# Fitting an antibody Fv to ferrous iron transport protein A

The target, ferrous iron transport protein A from Anaerostipes: MCIKIRLSEMEPDSQGRISEIIMEEKKERRLLDLGFTEGTKITCIGESFFGSPKAYRIRGAVIALRTSDAGKIYVEMEEKE

The starting Fv: VH: QVQLVQSGAEVKKPGSSVKVSCKASGGDIINFAVSWVRQAPGQGLEWMGWIESFFDDTNYAQKFQGRVIITADESSNTAYMELNSLKSEDTAVYYCAKFGYFFGWLPFGGTELGGEIWGQGTMVTVSS VL: DIVLTQTPLSLPVSLGDQASISCRSSQSLLGSDGKSYLHWYLQKPGQSPKLLIYKNSNRESGVPDRFSGSGSGTDFTLKISRVEAEDLGVYFCSQTLGDLSQTFGAGTKLELK

Folding the sequences together gives this model.
């Protein structure tokens, strides 16, 4: 039903829900303050010309994250079956 | 469009330090990484490091590790590069640059912040 | 560290010539997305460098179609089909494979014979 992937692996226009953040405490706290809480919807909306960072929509706002940082955030995706 | 304006030329003695500023306009510095690249007279480009203000995160080229400090001040929308223990071979033009697009936290829904932008360069001369 | 080796270091041409500049990387620049993170810059005298080609083959906005990039993995080529006076200057290759960290080639000076 659900698969767990890294946020950095999301394709453009795909949607998932925050499952887990495995980052140093300072960065994790910054993301939590911005609403990266478990179960929150997040959508990948694009990437830079260099492929990093990528842009995401969460809680009605846009944030860009470097691939190395996004690779430490896990999302649950629904598989269509 | 983002613009990057750097501080003026400096003449320094060996063993001293220099701090070059890079003021952004047309975009908030929290929304993109600022990189620093230098070019000695008649030589190629040498990447020094970058800062990403959003996470207060820095990355330094190994050659400069321990001598360079890159910082940013969000209230003045300005990044800084400080190079310590100057030697004559540090004589160069120092550039700040915004590489790639970066959307920071934008409560009104963000858009892409243009392409690659370079500051005008800051000549630092190290001589006795 | 990734080392970029450019050849030639100097390329004398006549206006209207085709020019070809090589950049070789000590490591593959192929990202997990299957794209090569190799870029080309032009620096004209007295100016800051300007991005021409990003990710091997994509022209930046405003760059004429006489510029093209090709290659993959470790071997890359910038071609100028017909050199114009405005194309003279120093060309650098650059890589951004690791997390926006960059390295640059030593440069190729495109100059008149």
């Amino acid at each position: 039903m659900c698969i767990k992937i890294r946020l950095s692996e999301m394709e453009p226009d795909s949607q998932g829900r925050i499952s887990e953040i495995i980052m140093e405490e300072k960065k994790e706290r910054r993301l939590l303050d911005l609403g990266f809480t478990e179960g929150t919807k997040i959508t990948c909306i694009g990437e830079s010309f260099f492929g990093s960072p990528k842009a995401y929509r969460i809680r009605g706002a846009v944030i860009a994250l470097r691939t190395s940082d996004a690779g430490k955030i896990y999302v649950e995706m629904e598989e269509k079956e | 469009q983002v613009q990057l304006v750097q501080s003026g030329a400096e003449v320094k003695k060996p063993g001293s330090s220099v701090k070059v500023s890079c003021k952004a306009s047309g975009g908030d510095i929290i929304n993109f990484a600022v990189s620093w690249v230098r070019q000695a007279p008649g030589q190629g480009l040498e990447w020094m490091g970058w800062i990403e203000s959003f996470f207060d995160d820095t990355n330094y080229a190994q050659k400069f590790q321990g001598r360079v400090i890159i910082t940013a001040d969000e209230s003045s929308n300005t990044a800084y590069m400080e190079l310590n223990s100057l030697k004559s071979e540090d004589t160069a033009v120092y550039y700040c640059a915004k590489f790639g697009y970066f959307f920071g936290w934008l409560p009104f829904g963000g858009t892409e912040l243009g392409g690659e932008i370079w500051g005008q360069g800051t000549m630092v001369t190290v001589s006795s | 560290d990734i080392v970029l080796t450019q050849t030639p270091l100097s390329l004398p041409v006549s206006l209207g010539d085709q020019a070809s500049i090589s950049c070789r990387s000590s490591q593959s620049l192929l990202g997990s997305d299957g794209k090569s993170y190799l870029h080309w810059y032009l620096q004209k005298p007295g100016q800051s460098p300007k991005l021409l080609i990003y990710k091997n083959s994509n022209r930046e906005s405003g760059v004429p179609d006489r510029f093209s990039g090709s290659g993959s993995g470790t071997d890359f080529t910038l071609k100028i089909s017909r050199v114009e006076a405005e194309d003279l200057g120093v060309y650098f290759c650059s890589q951004t494979l690791g997390d926006l960290s960059q390295t640059f080639g030593a440069g190729t000076k495109l100059e008149l014979k």

The site includes a helical face around K27, R30 and L31, a strand running from A61 to R66, and a loop carrying F49 and F50. At the start, CDR-H2 covers the helical face and R66, CDR-H3 reaches the strand and F50, and VL surrounds the two loop phenylalanines.

Binder residues are labeled VH or VL and numbered sequentially along each chain; unlabeled residues belong to the target. None of these binders has been made or tested, so all structures and binding effects are predictions. Each mutant is built from and compared with the template, the best design so far.

## The helical face and the phenylalanine loop

Following VH F55D, the complex is predicted to be less stable. In the template, this CDR-H2 phenylalanine lies against M23, K27, R30, L31, L65 and D69. The mutant has no reliable pose, but a short, charged aspartate probably covers this largely nonpolar pocket poorly, and D69 may repel it.

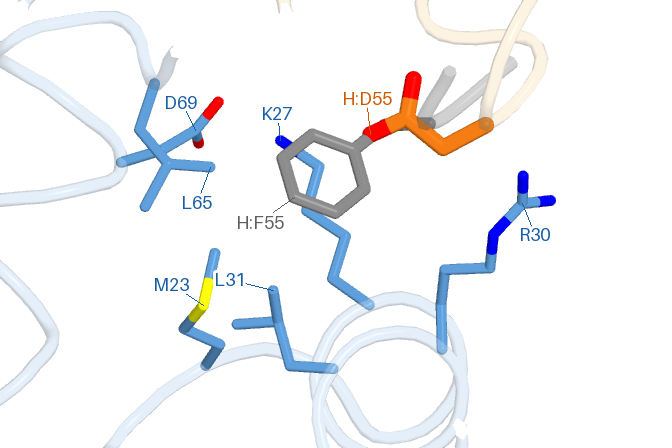
VH F55D on the template's pose beside M23, K27, R30, L31, L65 and D69, with the old side chain gray, the new one orange and target residues blue. Dashes in these pictures mark polar contacts in a single prediction; the description keeps to bonds found in a majority of the models.

With the opposite charge, VH F55R, the modeled complex shows greatly impaired binding. Again the pose is uncertain. Arginine could in principle pair with D69, but it would also approach K27 and R30. Together, the two mutants suggest that the pocket prefers a hydrophobic group to either charge.

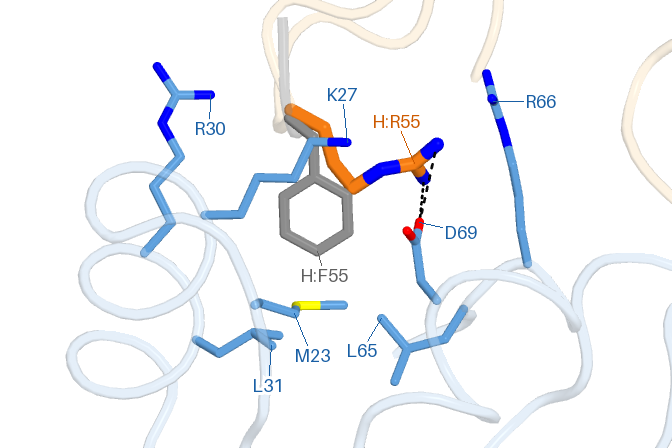
VH F55R among M23, K27, R30, L31, L65, R66 and D69.

Incorporating VL E60W is expected to leave affinity about the same. The CDR-L2 glutamate only grazes F49, whereas tryptophan rests against it. This added contact at the rim apparently gains little, and the edit is not kept.

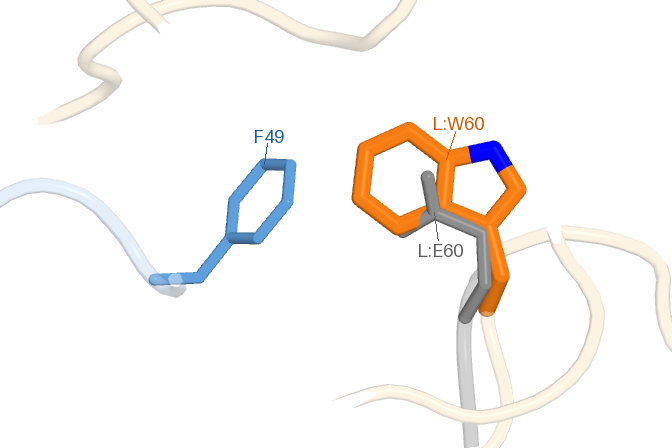
VL E60W beside F49.

Following VH F99G, the computed complex is less stable. The original CDR-H3 ring contacts F50, and the mutant cannot be placed with confidence. Glycine both removes the side chain and frees the backbone, so the cost could come from lost packing, a looser loop or both.

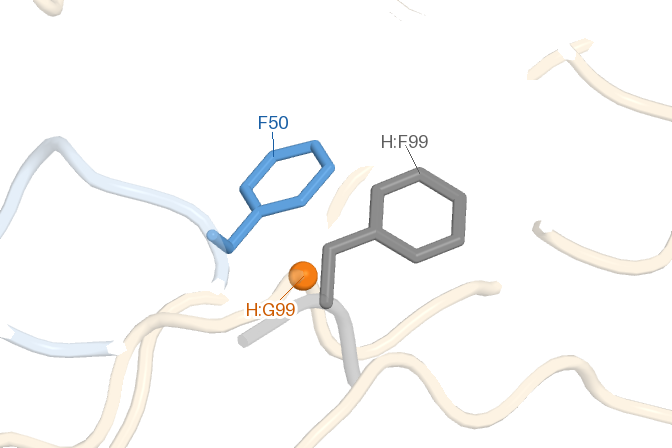
VH F99G beside F50.

After VH D56Q, predicted binding is essentially unchanged. The CDR-H2 aspartate forms a salt bridge with K26, while glutamine makes no lasting target contact. The ion pair seems to contribute little, as is common where water competes for the charges. The starting design remains the template.

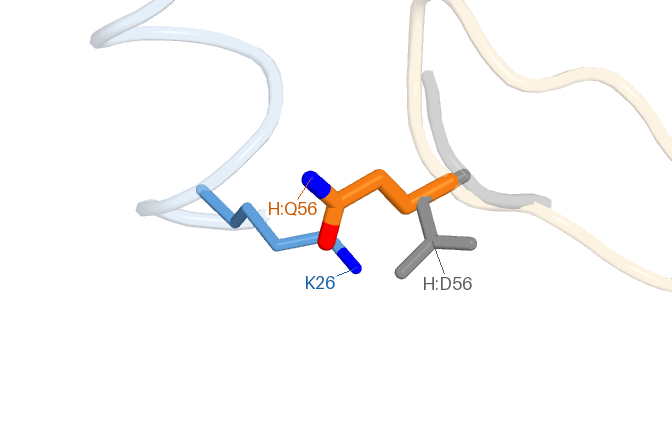
VH D56Q beside K26.

## CDR-H3 along the target's strand and loop

Incorporating VH G114N is predicted to boost affinity. Glycine has no steady contact here, but asparagine fits against S48 and F49 and hydrogen bonds to the F49 backbone. Other parts of CDR-H3 engage too: VH Y101 meets F50, VH F103 meets R66, and VH G104 bonds backbone to backbone with A64. The small amide plausibly anchors the whole loop. This mutant becomes the template.

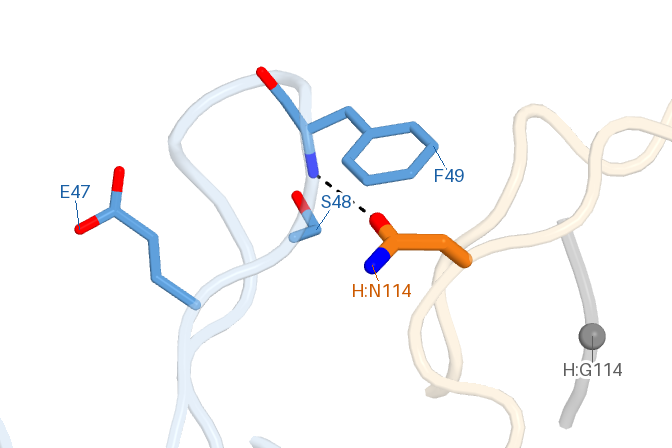
VH G114N near E47, S48 and F49, with the earlier binder laid onto the new pose.

Following VH W105L, the modeled complex is about equally stable. Tryptophan spans L34, A61, V62 and I63, whereas leucine keeps only I63. VH F103 gains contact with L65, and VL D99 loses a salt bridge to R66. The large ring appears dispensable, perhaps because its neighbor compensates, but the template retains it.

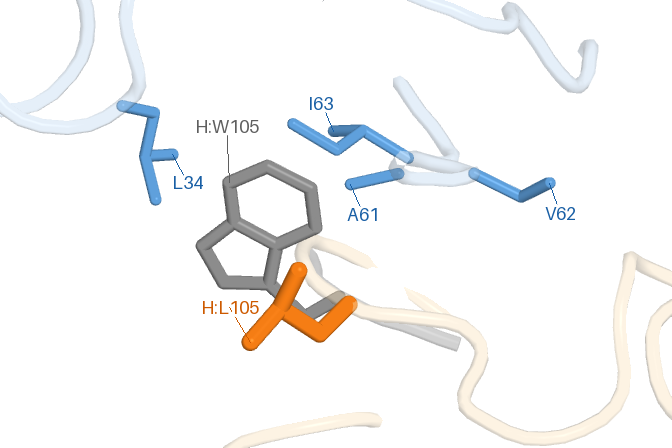
VH W105L beside L34, A61, V62 and I63.

With VH F103I, VH L106E, VL K35N and VL L100D together, the complex shows improved predicted binding. VH 103 shifts from R66 to I63, a natural partner for isoleucine. VL 100 trades packing on S52 and R66 for a hydrogen bond to S68, while VL 35 stays out of contact. VH 106 gives up its backbone bond to V62 and its packing on V62 and A64, now only brushing V62.

The backbone pairing also changes register: VH F102 now bonds to A64, and VH G104 moves to V62. This may seat CDR-H3 better along the strand, although no single edit can be credited. All four enter the template.

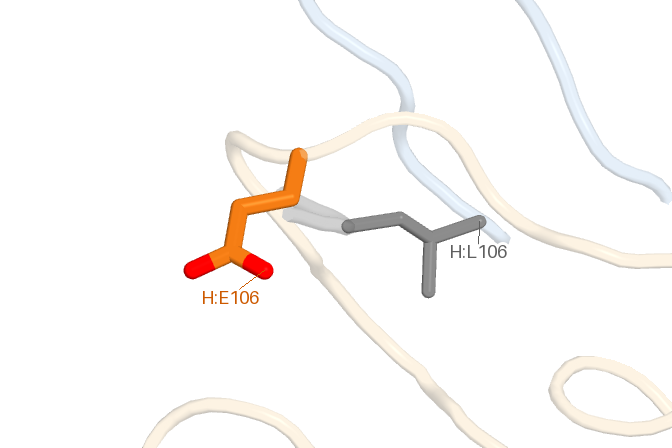
VH L106E, with the earlier binder laid onto the new pose and no target residue near enough to draw.

## The CDR-H2 pocket and the VL surface

Combining VH D28A, VH F55L, VH F108Q and VL E60Y is expected to reduce affinity. Leucine at VH 55 keeps K27 and D69 but no longer reaches R30, L31 or L65. VH Q108 loses the phenylalanine's contact with V62, and VH I103 leaves I63. VL Y60 settles against F49, and VH 28 touches the target in neither form. Thinner hydrophobic packing is a likely cause, though the edits cannot be separated.

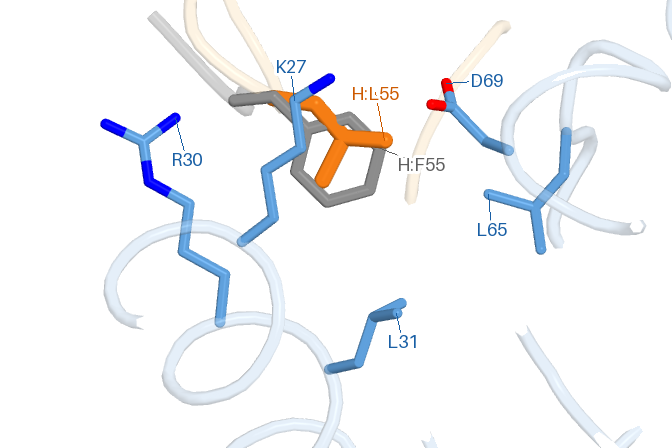
VH F55L beside K27, R30, L31, L65 and D69.

Following VH F55L, VH F108P, VL Y54Q and VL T96L, the complex is predicted to be much less stable. Here leucine at VH 55 retains only L31 and D69. Along the strand, proline loses V62 and the bond from VH F102 to A64 disappears. VL Q54 no longer contacts F49, and VL L96 loses both the threonine's packing on F50 and its hydrogen bond to that residue's backbone. Weakening helix, strand and loop contacts together may explain the size of the loss.

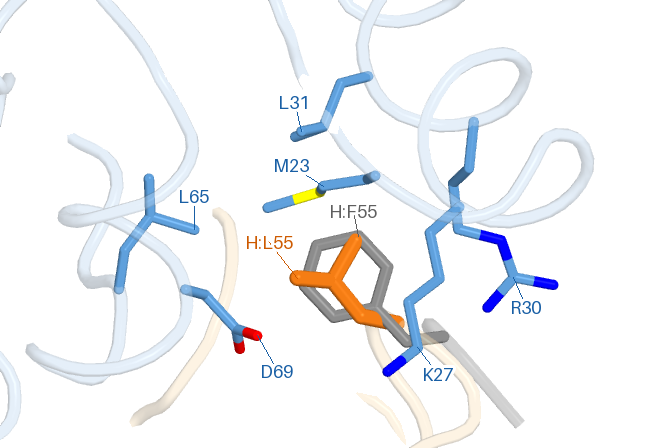
VH F55L among M23, K27, R30, L31, L65 and D69.

With VH F55Y, VH N114S, VL Y54Q and VL D100R, modeled binding is severely impaired. No dependable pose emerges, so explanations are tentative. Tyrosine adds a hydroxyl to the pocket, serine may be too short to reach the F49 backbone, and glutamine removes a ring from beside F49. Arginine replaces the partner of S68 and brings positive charge near R66. The template stays as it is.

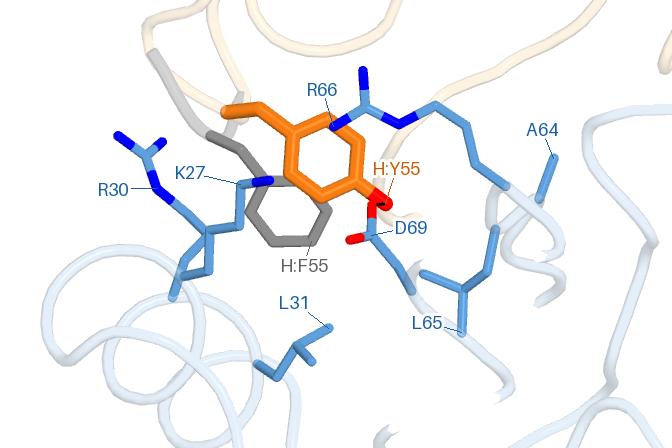
VH F55Y among K27, R30, L31, A64, L65, R66 and D69.

## Around F49, F50 and A64

Incorporating VH F99N, VH G110E and VL Y37F is predicted to raise affinity. VH 99 loses its contact with F50, VH E110 just reaches F49, and VL F37 covers F50 and G51 as tyrosine did. Elsewhere, VH E116 meets F50 and VH F102 meets V62, while VH W105 leaves L34 and VH L113 leaves A55.

These exchanges do not clearly explain the gain. They do show that VH 99 need not be aromatic in this setting, so the earlier glycine result may partly reflect flexibility. All three edits are carried forward.

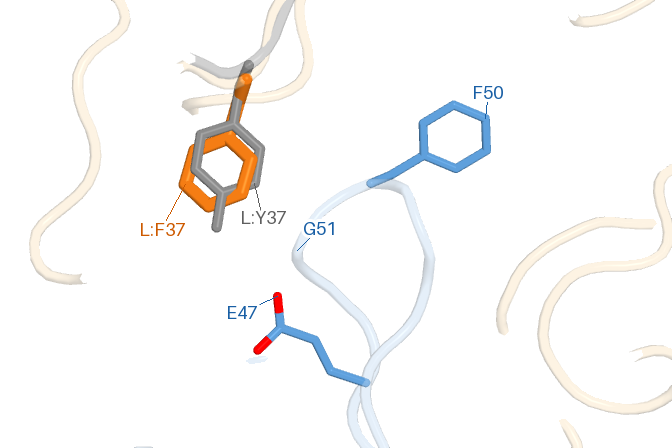
VL Y37F beside E47, F50 and G51.

Following VL D33E, the computed complex is about as stable as before. The CDR-L1 aspartate sits near the like-charged E47, while glutamate has no persistent target contact. Any repulsion relieved appears minor, and the template keeps aspartate.

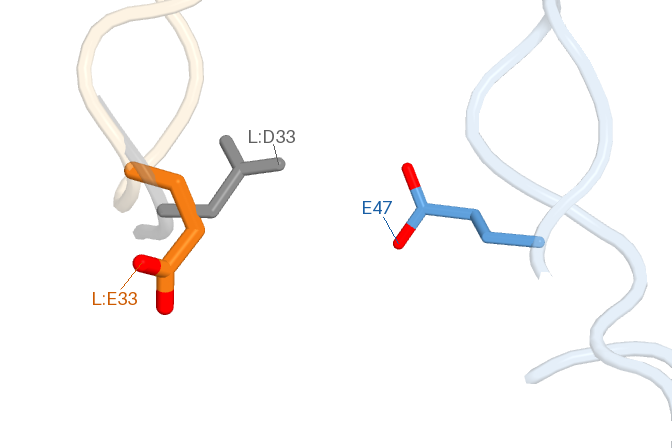
VL D33E near E47.

After VH F102V, the complex shows improved binding in the prediction. Valine gives up the ring's packing on V62 and A64 but preserves the backbone hydrogen bond to A64. VH F55 gains contact with I63, and VH E116 leaves F50. Beta-branched residues favor an extended backbone, so valine may support the strand pairing better than a bulky ring does. This mutant becomes the template.

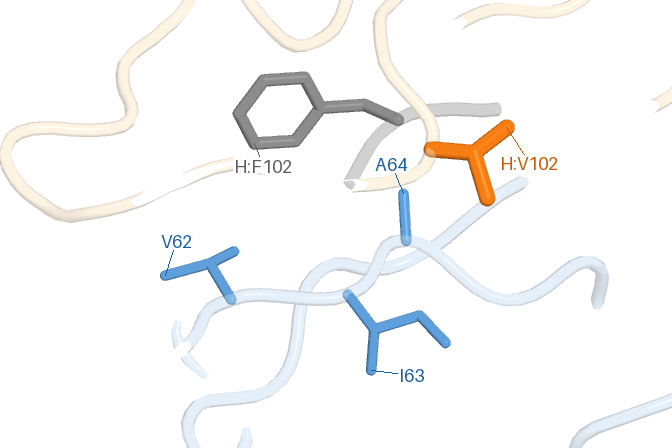
VH F102V beside V62, I63 and A64.

Combining VH N114I, VL F37Q, VL K55H and VL D100Y is expected to reduce affinity sharply. Isoleucine loses the hydrogen bonds to S48 and F49 and only skims F49. VL Q37 keeps G51 but lets go of F50. VL H55 exchanges the E47 salt bridge for F50 packing and a bond to the G51 backbone. VL Y100 adds contact with P53 but loses the S68 bond, and VH F108 leaves A55 and V62. The new contacts apparently cannot replace the old ones, so the edits are not kept.

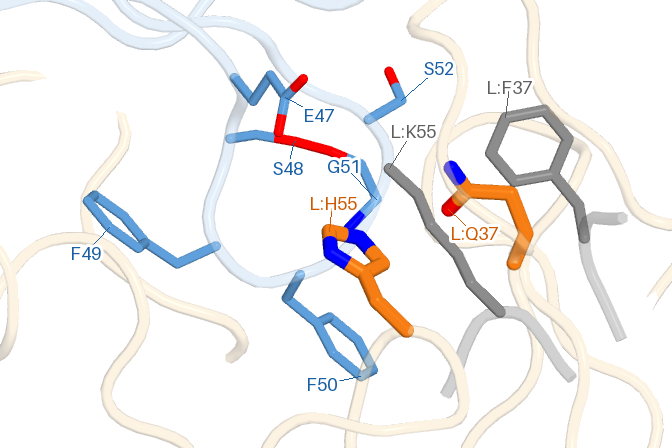
VL K55H and VL F37Q around E47, S48, F49, F50, G51 and S52.

## The assembled interface

The best design overall is the template obtained with VH F102V: VH: QVQLVQSGAEVKKPGSSVKVSCKASGGDIINFAVSWVRQAPGQGLEWMGWIESFFDDTNYAQKFQGRVIITADESSNTAYMELNSLKSEDTAVYYCAKNGYVIGWEPFGETELNGEIWGQGTMVTVSS VL: DIVLTQTPLSLPVSLGDQASISCRSSQSLLGSDGNSFLHWYLQKPGQSPKLLIYKNSNRESGVPDRFSGSGSGTDFTLKISRVEAEDLGVYFCSQTLGDDSQTFGAGTKLELK

It carries VH F99N, F102V, F103I, L106E, G110E and G114N, together with VL K35N, Y37F and L100D. Its predicted binding is far better than that of the starting Fv, and its interface is modeled with confidence. In this complex, VH E106 also forms a salt bridge with R57.

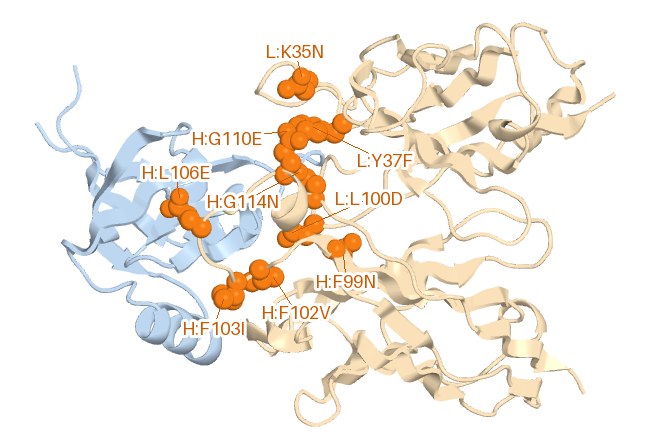
The whole final complex, with the target pale blue, the binder pale orange and side chains that differ from the start as orange spheres.

## What this target wants

On the helical face, the predictions favor phenylalanine at VH 55, against K27, R30, L31, I63 and L65. Either charge is unfavorable there. Leucine and tyrosine also appear only in poorer mutants, though always alongside other edits.

Along the strand, they favor backbone pairing from VH 102 to A64 and from VH G104 to V62, with compact valine at VH 102. Hydrophobic VH I103 and VH F108 accompany this pairing in the best design. Nearby, VH E52 pairs with R66, and VL D100 hydrogen bonds to S68.

At the phenylalanine loop, they favor asparagine at VH 114, which bonds to S48 and the F49 backbone. The better designs also keep rings at VL 37 and VL 54, threonine at VL 96 and lysine at VL 55 facing E47, although the evidence for these comes from combined edits.

Glycine at VH 99 is best avoided, as are combinations that strip packing and hydrogen bonds from this loop. Extra bulk at VL 60, the large ring at VH 105 and the salt bridge to K26 make little predicted difference.